# Interface replacements in an antibody Fv against an Sm domain protein

Target, an Sm domain-containing protein from the TACK group: MQKGQQSPLSYLKAAYGGEIVVRLKNGIEIAGRLRSFDDMMNLVLDSAKERDPHSKEVKRNVGTLFIRGNNVLFITVEE

Starting Fv: VH: QVQLVQSGAEVKKPGASVKVSCKAFGYTFTSAYIHWVRQAPGQGLEWVGWINPSDSVTNYAQKFQGRVTMTRDTSISTAYMELSRLRSDDTAVYYCARSEFSKNPTDIWGQGTMVTVSS VL: DIQMTQSPSSVSASVGDRVTIACRASESIIDYLNWYQQRPGKAPQLLIYAASNLQSGVPSRFSGSGSGTDFTLTINSLQPEDFATYYCQQKLFSPHTFGGGTKLEIK

Modelled complex:
């Protein structure tokens, strides 16, 4: 039951100001609050943390992080 | 000093094409989008599209899709907008403007290029 | 496309007046709203970005407010150099549509 495609930007709009998890193409996982995004899916995260993608253990605090959209593999929203 | 300098005014006949240039000074050209915005005489502002100079990815307003091509040459820090199959209602001042990524402002505008399309 | 409705289309005011210009989006744009001033024969100049942030070099008599769909630009103590046309623009989704403009004239 597929309707028309929701744009990736609409997904980010819904997540604005909330916690997201970004998986980078190099395998690194970053969790942080979505401060802003743009048409290219470039992201600014606040209070960003690098963490293990399986255990979710925080490896380091990154702080405010700019992520280029072309490095993003996928994004998830956590509650 | 940061600025955008555009090519000079153009007069074209219907059916022709025009290519407007926008040269960037005083910042890293690939660090920001270049937007193109036009304004018909006595009218409001109309967004045409953007180009990301770092990878040449573009996004065009639907009404220009198929007629506009935005390109860049990073070696001379210059963006271009080409509009084809011109018609009289394409007569406008065409502006380039930069914005950095995310919800960054469109903070620097070129001086504008008047394109007149008349038979 | 997100439509931006700007009101009023023109306003006549005196030096020293407080002027408020409204901009409404057809759907939420969060705070991805810019305000521009355009003097006759000149390129637009950015005043406010992200709804409420004053651009460097812009006088503090300008302020912006709002989020979601309803936004305002306020000019406190209007000055002679403020006679211009003002535009809002949303930058959340392409196309990055502009409002129709508000022409500010001196009485």
């Amino acid at each position: 039951m597929q309707k028309g495609q929701q744009s990736p930007l609409s997904y980010l709009k819904a997540a604005y100001g909330g916690e997201i998890v970004v998986r980078l193409k190099n395998g690194i996982e970053i969790a942080g609050r979505l401060r802003s995004f743009d048409d290219m899916m470039n992201l600014v995260l606040d209070s960003a943390k690098e963490r293990d993608p399986h255990s979710k253990e925080v490896k380091r605090n990154v702080g405010t992080l700019f992520i280029r959209g072309n490095n993003v593999l996928f994004i998830t929203v956590e509650e | 000093q940061v600025q955008l300098v555009q090519s000079g005014a153009e007069v074209k006949k219907p059916g022709a094409s025009v290519k407007v240039s926008c040269k960037a000074f005083g910042y890293t050209f690939t660090s920001a989008y270049i937007h193109w915005v036009r304004q018909a005489p006595g009218q409001g502002l109309e967004w045409v599209g953007w180009i990301n100079p770092s990878d040449s990815v573009t996004n065009y307003a639907q009404k220009f899709q198929g007629r506009v091509t935005m390109t860049r040459d990073t070696s001379i820090s210059t963006a271009y907008m080409e509009l084809s199959r011109l018609r009289s209602d394409d007569t406008a001042v065409y502006y380039c403007a930069r914005s950095e990524f995310s919800k960054n402002p469109t903070d620097i505008w070129g001086q504008g290029t008047m394109v007149t399309v008349s038979s | 496309d997100i439509q931006m409705t700007q009101s009023p289309s023109s306003v006549s005011a005196s030096v020293g007046d407080r002027v408020t210009i409204a901009c409404r989006a057809s759907e939420s744009i969060i705070d991805y709203l810019n305000w521009y001033q355009q003097r006759p024969g000149k390129a637009p100049q950015l005043l406010i970005y992200a709804a409420s942030n004053l651009q460097s070099g812009v006088p503090s008599r300008f302020s912006g407010s709002g989020s979601g769909t309803d936004f305002t630009l306020t000019i406190n103590s209007l000055q002679p150099e403020d006679f211009a046309t003002y535009y809002c623009q949303q930058k959340l989704f392409s196309p990055h549509t502009f409002g129709g403009g508000t022409k500010l004239e001196i009485k």

Heavy- and light-chain residues carry the prefixes H: and L:, and target residues carry none. Numbering is sequential along each chain.

The site spans a helix (Leu9, Ser10, Lys13), strands (Ser36, Phe37, Asp38, Asn42, Phe66) and loops (Tyr16, Asp39, Met40, Arg68). Initially, the heavy chain lies mainly over Asp38 and Met40, the light chain covers the helix and Phe37, and both reach Tyr16 and Asp39. All structures and binding outcomes are computed predictions, without experimental support.

## Isoleucine in place of H:Val57, serine in place of L:Tyr32

H:Val57 rests against Met40, while L:Tyr32 lies against Phe37 and hydrogen-bonds to its backbone. Should both replacements be made, predicted recognition deteriorates sharply from the start. The variant has no reliable binding geometry. Serine may be too short to reach Phe37, although either replacement could be responsible.

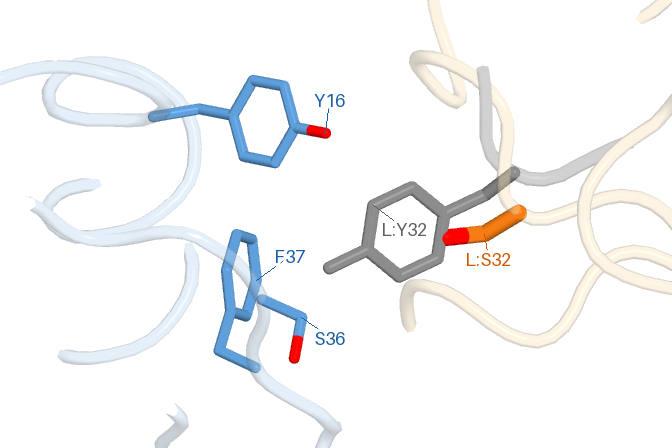
Serine in place of L:Tyr32 near Tyr16, Ser36 and Phe37, with the old side chain gray, the new one orange and target residues blue. In every panel, a dashed line is a polar contact in that particular model; only those that persist from model to model count as bonds in the text.

## Phenylalanine in place of H:Thr106

H:Thr106, in CDR-H3, has no persistent target contact. Due to this replacement, the modelled interaction is reinforced, and the variant becomes the running best. Phenylalanine makes no lasting contact either, but H:Tyr33 gains a hydrogen bond to Asn42. The effect is presumably indirect, perhaps through loop shape.

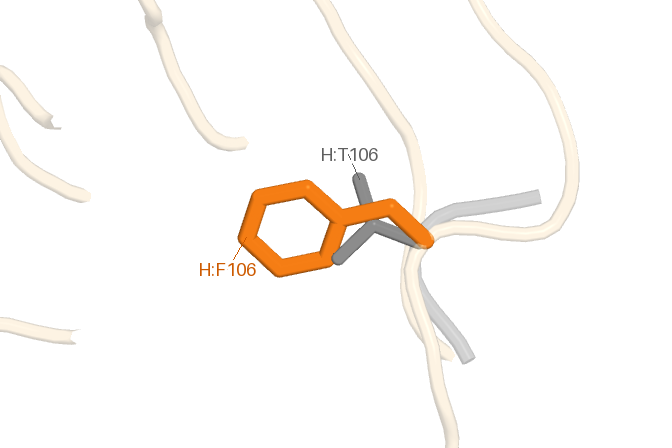
Phenylalanine in place of H:Thr106, with no target residue close enough to draw.

## Glycine in place of H:Ser102, proline in place of L:Ser94

H:Ser102 hydrogen-bonds to Ser36, to the Phe37 backbone and, through its own backbone, to Asp38. L:Ser94 hydrogen-bonds to Asp39. The computed binding call is a large gain, and both replacements join H:Phe106 in the running best.

Glycine keeps only the Asp38 bond, and proline rests against Asp39. H:Tyr33 gains a bond to the Met40 backbone, while H:Phe101 leaves Asn42 and Phe66, and L:Ile30 leaves Lys13. Glycine may ease a turn in CDR-H3 and proline may stiffen CDR-L3, but their contributions cannot be separated.

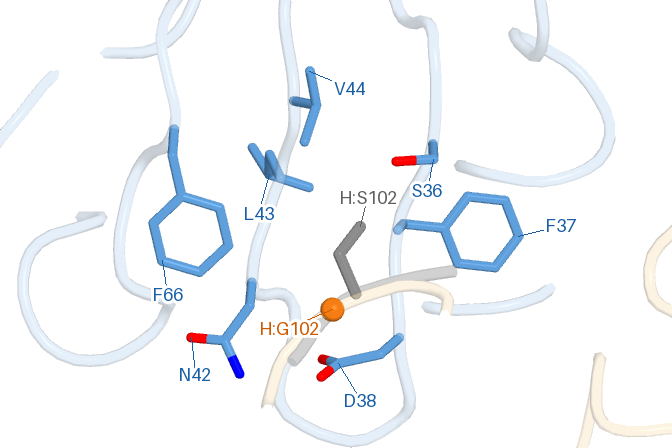
Glycine in place of H:Ser102, with target residues including Ser36, Phe37 and Asp38.

## Isoleucine in place of L:Phe93, tyrosine in place of L:His96

L:Phe93 covers Leu9, Ser10 and Lys13, while L:His96 touches and hydrogen-bonds to Asp39. Incorporating both replacements greatly reduces predicted affinity relative to the running best. Isoleucine reaches only Leu9, and tyrosine keeps the bond without the packing. H:Asn59 gains a bond to Asp39, but L:Tyr32 leaves Tyr16. A looser light-chain fit is a plausible cause.

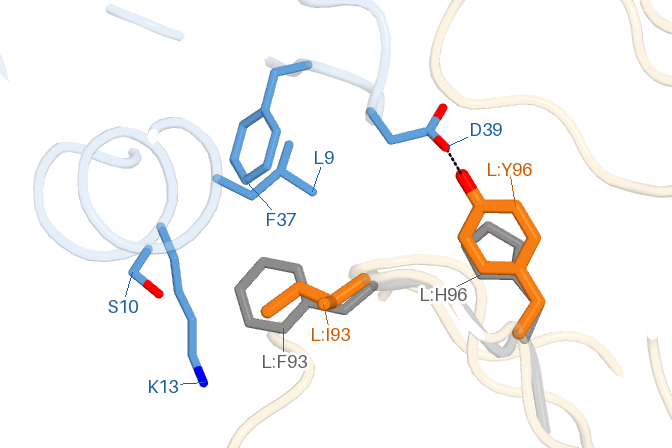
Isoleucine in place of L:Phe93 and tyrosine in place of L:His96, near Leu9, Ser10, Lys13 and Asp39.

## Tyrosine in place of H:Lys103

H:Lys103 hydrogen-bonds to Tyr16 and lies along Ser36. According to the prediction, tyrosine here likely diminishes binding severely. No dependable pose emerges, suggesting that a rigid ring cannot substitute for lysine's flexible chain and terminal amine.

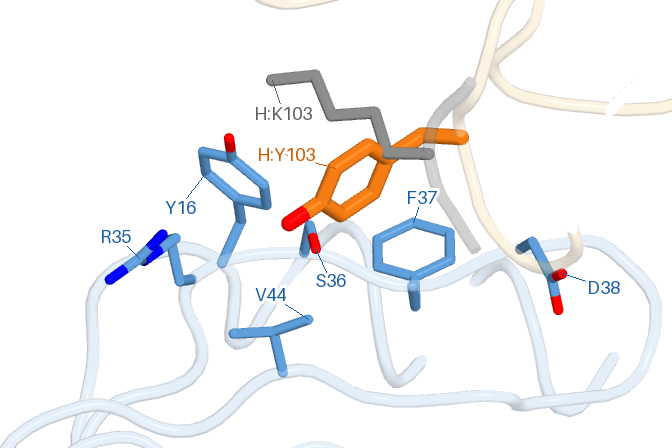
Tyrosine in place of H:Lys103, overlaid on the earlier pose near Tyr16, Arg35 and Ser36.

## Arginine in place of H:Tyr33

H:Tyr33 sits against Asp38 and Met40, hydrogen-bonding to Asp38, Asn42 and the Met40 backbone. Put simply, arginine is expected to make the Fv stick far less tightly. It forms salt bridges with Asp38 and Asp39, but H:Trp50 loses its packing against Asp39, and H:Asn52 and H:Val57 leave Met40. Charge pairing apparently cannot compensate for tyrosine's fit.

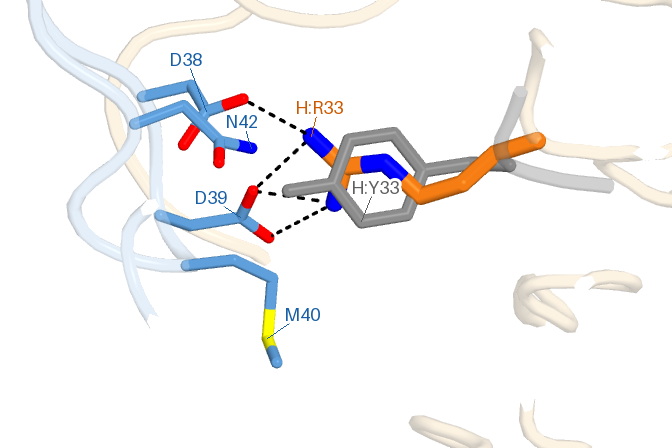
Arginine in place of H:Tyr33, beside Asp38, Asp39, Met40 and Asn42.

## Serine in place of H:Lys103

The lysine contacts Tyr16 and Ser36. Should serine take its place, modelled recognition deteriorates steeply. The Fv cannot be placed with confidence. Since tyrosine fares similarly, this position probably needs lysine's flexible reach, its charge, or both.

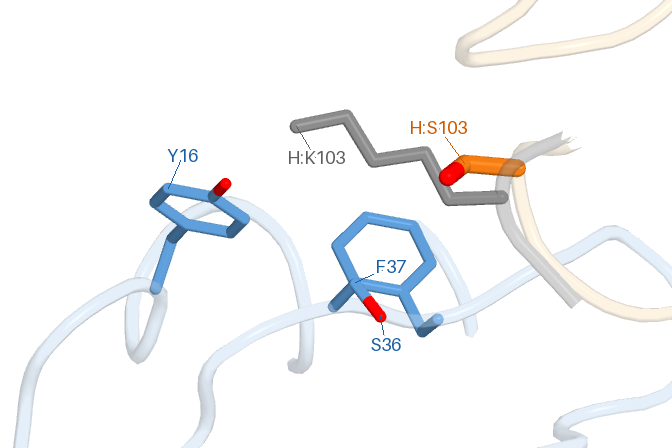
Serine in place of H:Lys103, overlaid on the earlier pose near Tyr16, Ser36 and Phe37.

## Serine in place of L:Ile30, asparagine in place of L:Phe93

L:Ile30 leans on Tyr16, and L:Phe93 covers the helix. Due to these replacements, the predicted interaction is badly undermined. The binding geometry becomes uncertain, possibly because two smaller, polar side chains leave too little hydrophobic surface.

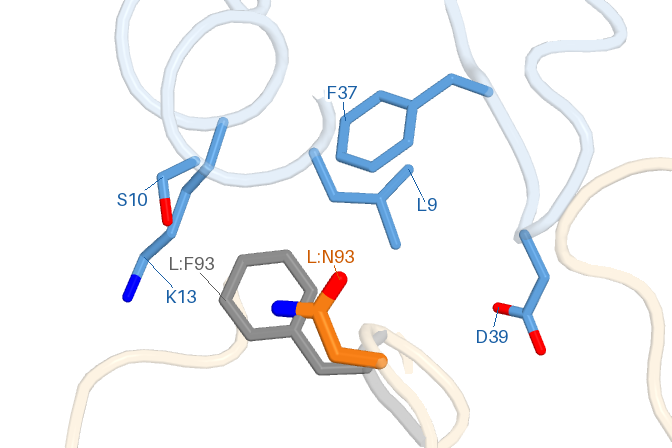
Asparagine in place of L:Phe93, overlaid on the earlier pose near Leu9, Ser10 and Lys13.

## Tyrosine in place of L:His96

The histidine both touches and hydrogen-bonds to Asp39. The computed call for tyrosine alone is a large loss. The bond persists, but the pose shifts: H:Tyr33 loses its Asp38 packing and Met40 backbone bond, and H:Asn52 leaves Met40. The larger ring probably fits poorly. It could also account for the earlier paired loss, leaving the effect of L:Ile93 unresolved.

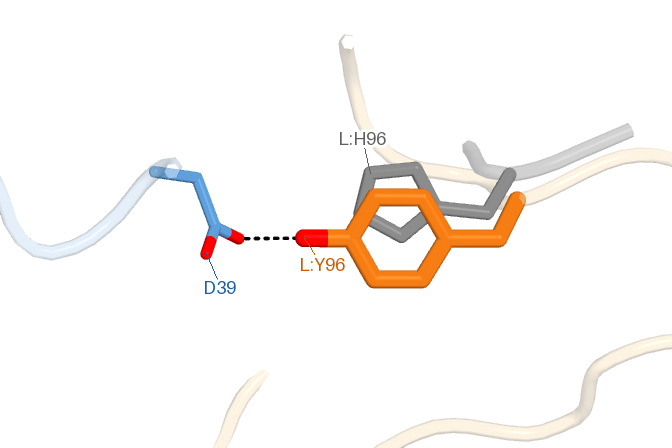
Tyrosine in place of L:His96, beside Asp39.

## Leucine in place of L:Tyr32, asparagine in place of L:Phe93

L:Tyr32 touches Tyr16 and bonds to the Phe37 backbone, while L:Phe93 lies across the helix. Incorporating this pair strongly reduces expected affinity. No trustworthy pose results. Removing two aromatic rings and a hydroxyl plausibly deprives the light chain of its footing.

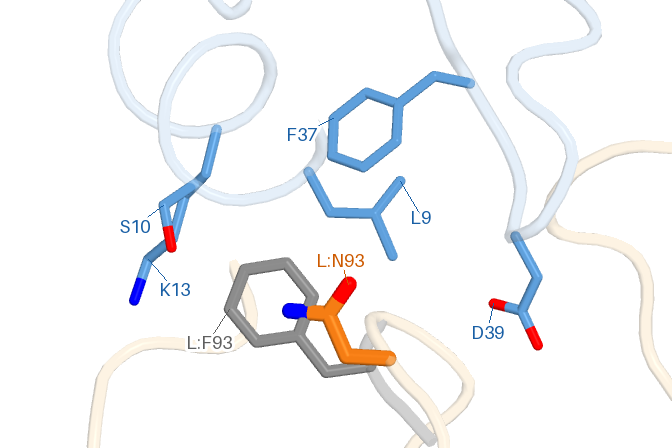
Asparagine in place of L:Phe93, superposed on the earlier pose with Leu9, Lys13 and Phe37.

## Histidine in place of H:Tyr33

The tyrosine links Asp38, Met40 and Asn42. According to the prediction, histidine likely diminishes binding greatly. It retains only the Met40 packing, and H:Val57 loses contact with that residue. The shorter side chain presumably cannot reach the hydroxyl's hydrogen-bonding partners.

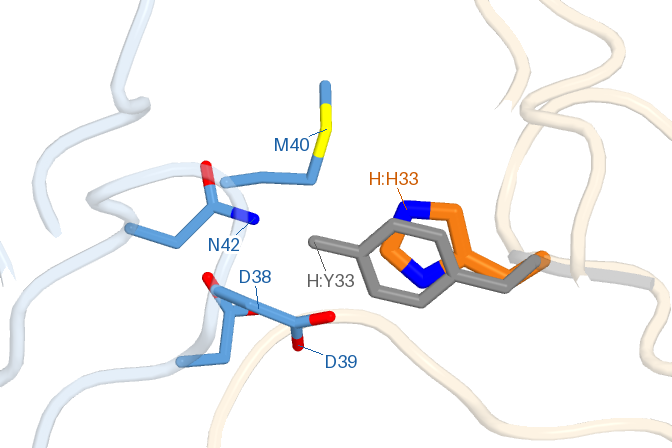
Histidine in place of H:Tyr33, beside Asp38, Asp39, Met40 and Asn42.

## Tryptophan in place of H:Tyr33, leucine in place of L:Tyr32

H:Tyr33 engages Asp38, Met40 and Asn42, and L:Tyr32 engages Tyr16 and Phe37. Put simply, the modelled variant sticks much less tightly. It adopts a different pose, with tryptophan against Val44 and Phe66 and leucine against Arg68 and Asn71. Losing both tyrosine hydroxyls may remove bonds that orient the Fv.

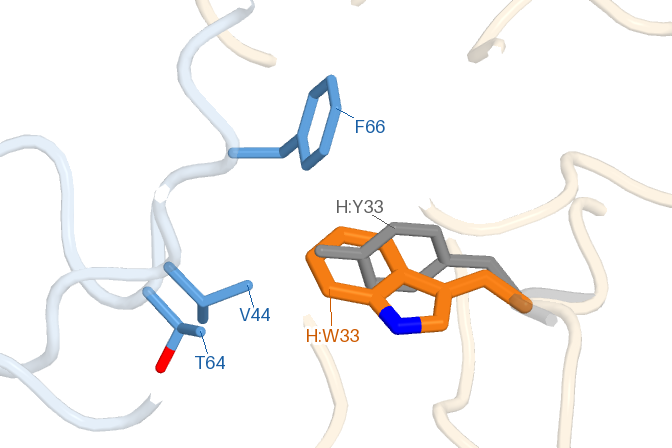
Tryptophan in place of H:Tyr33 near Val44, Thr64 and Phe66, with the earlier Fv overlaid on the new pose.

## Tyrosine in place of H:Asn52, tryptophan in place of L:Ser28

H:Asn52 borders Met40, and the L:Ser28 backbone hydrogen-bonds to Lys13. Should both replacements be made, predicted recognition deteriorates severely. The complex has no well-defined arrangement. Either bulky ring might crowd its loop, but no contacts are available to establish the cause.

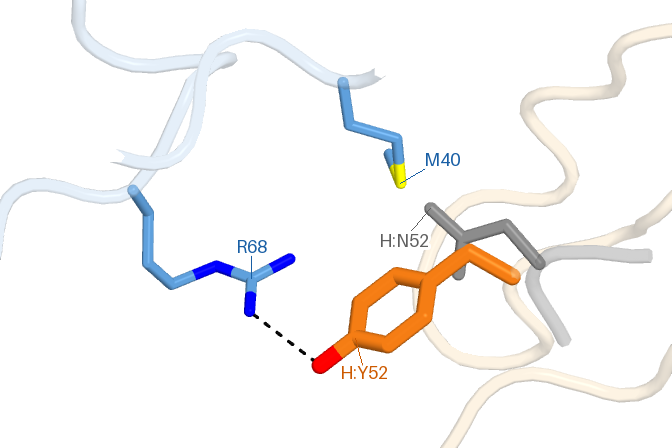
Tyrosine in place of H:Asn52, near Met40 and Arg68.

## Methionine in place of H:Asp55, glutamate in place of L:Ile30

H:Asp55 only grazes Met40, while L:Ile30 rests against Tyr16. Due to this pair, the computed interaction is heavily undermined. Placement on the target is unreliable. Burying a charge against Tyr16 could be costly, though methionine may also contribute.

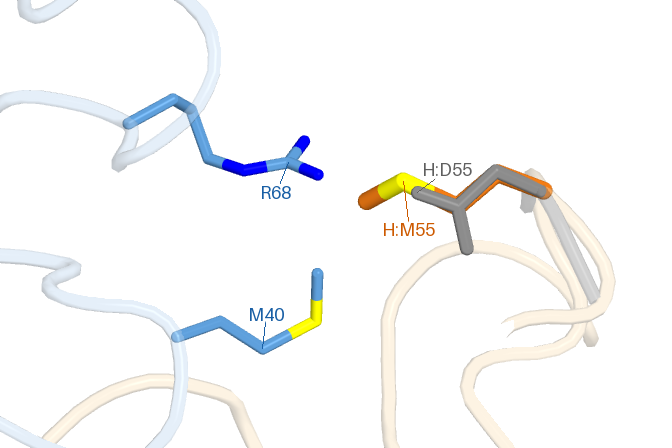
Methionine in place of H:Asp55, overlaid on the earlier pose near Met40 and Arg68.

## Leucine in place of L:Ile30, tryptophan in place of L:Tyr32

Both original residues touch Tyr16, and L:Tyr32 also bonds to the Phe37 backbone. Incorporating these replacements sharply reduces predicted affinity. No convincing pose is found. Both new side chains are hydrophobic, so exact shape or the tyrosine hydroxyl probably matters here.

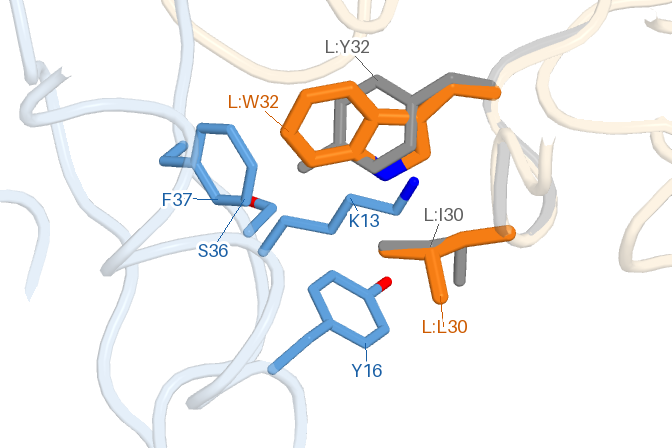
Leucine in place of L:Ile30 and tryptophan in place of L:Tyr32, overlaid on the earlier pose near Lys13, Tyr16 and Phe37.

## Leucine in place of both L:Ile30 and L:His96

L:Ile30 contacts Tyr16, and L:His96 holds Asp39. According to the prediction, the two leucines likely diminish binding by a wide margin. Neither maintains a target contact, the pose shifts, and H:Tyr33 loses its Met40 backbone bond. A leucine side chain cannot hydrogen-bond to Asp39, which may explain part of the loss.

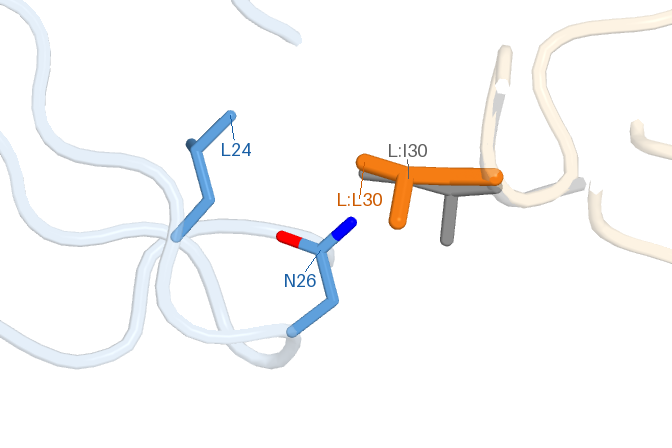
Leucine in place of L:Ile30 near Leu24 and Asn26, with the earlier Fv overlaid on the new pose.

## The top-ranked design and what the target favors

The overall best carries H:Gly102, H:Phe106 and L:Pro94. It ranks far above the start in predicted binding, and its interface is modelled with confidence.

Final Fv: VH: QVQLVQSGAEVKKPGASVKVSCKAFGYTFTSAYIHWVRQAPGQGLEWVGWINPSDSVTNYAQKFQGRVTMTRDTSISTAYMELSRLRSDDTAVYYCARSEFGKNPFDIWGQGTMVTVSS VL: DIQMTQSPSSVSASVGDRVTIACRASESIIDYLNWYQQRPGKAPQLLIYAASNLQSGVPSRFSGSGSGTDFTLTINSLQPEDFATYYCQQKLFPPHTFGGGTKLEIK

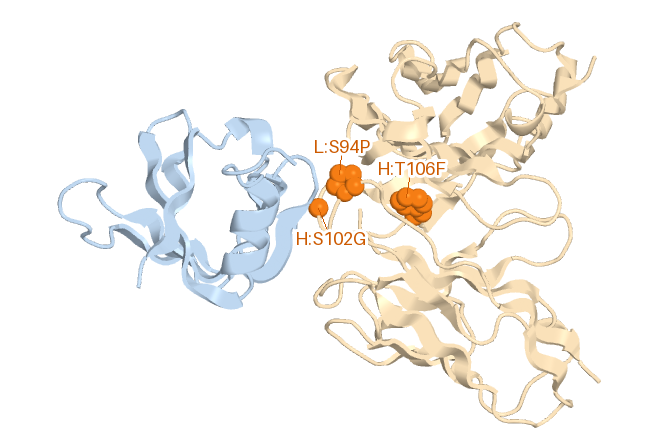
The final complex, with the target pale blue, the Fv pale orange and side chains that differ from the start as orange spheres.

The predictions favor closely fitting, hydrogen-bonding rings around Asp38, Asp39 and Met40. Single replacements support H:Tyr33 and L:His96 there, along with the long, flexible H:Lys103 beside Tyr16 and Ser36. H:Trp50, which is never varied, surrounds Met40 together with H:Asn52 and H:Val57.

Toward Tyr16, Phe37 and the helix, the predictions favor branched L:Ile30 and aromatic L:Tyr32 and L:Phe93, although this evidence comes only from paired replacements. L:Glu27, the L:Ser28 backbone and L:Leu92 hold Lys13. In the CDR3 loops, H:Phe106 and the combination of H:Gly102 with L:Pro94 are favored, possibly for their effects on conformation.

The predictions disfavor trading H:Tyr33 for a positive charge or a shorter ring, enlarging L:His96, replacing H:Lys103 with serine or tyrosine, and stripping hydrophobic surface from the light-chain loops.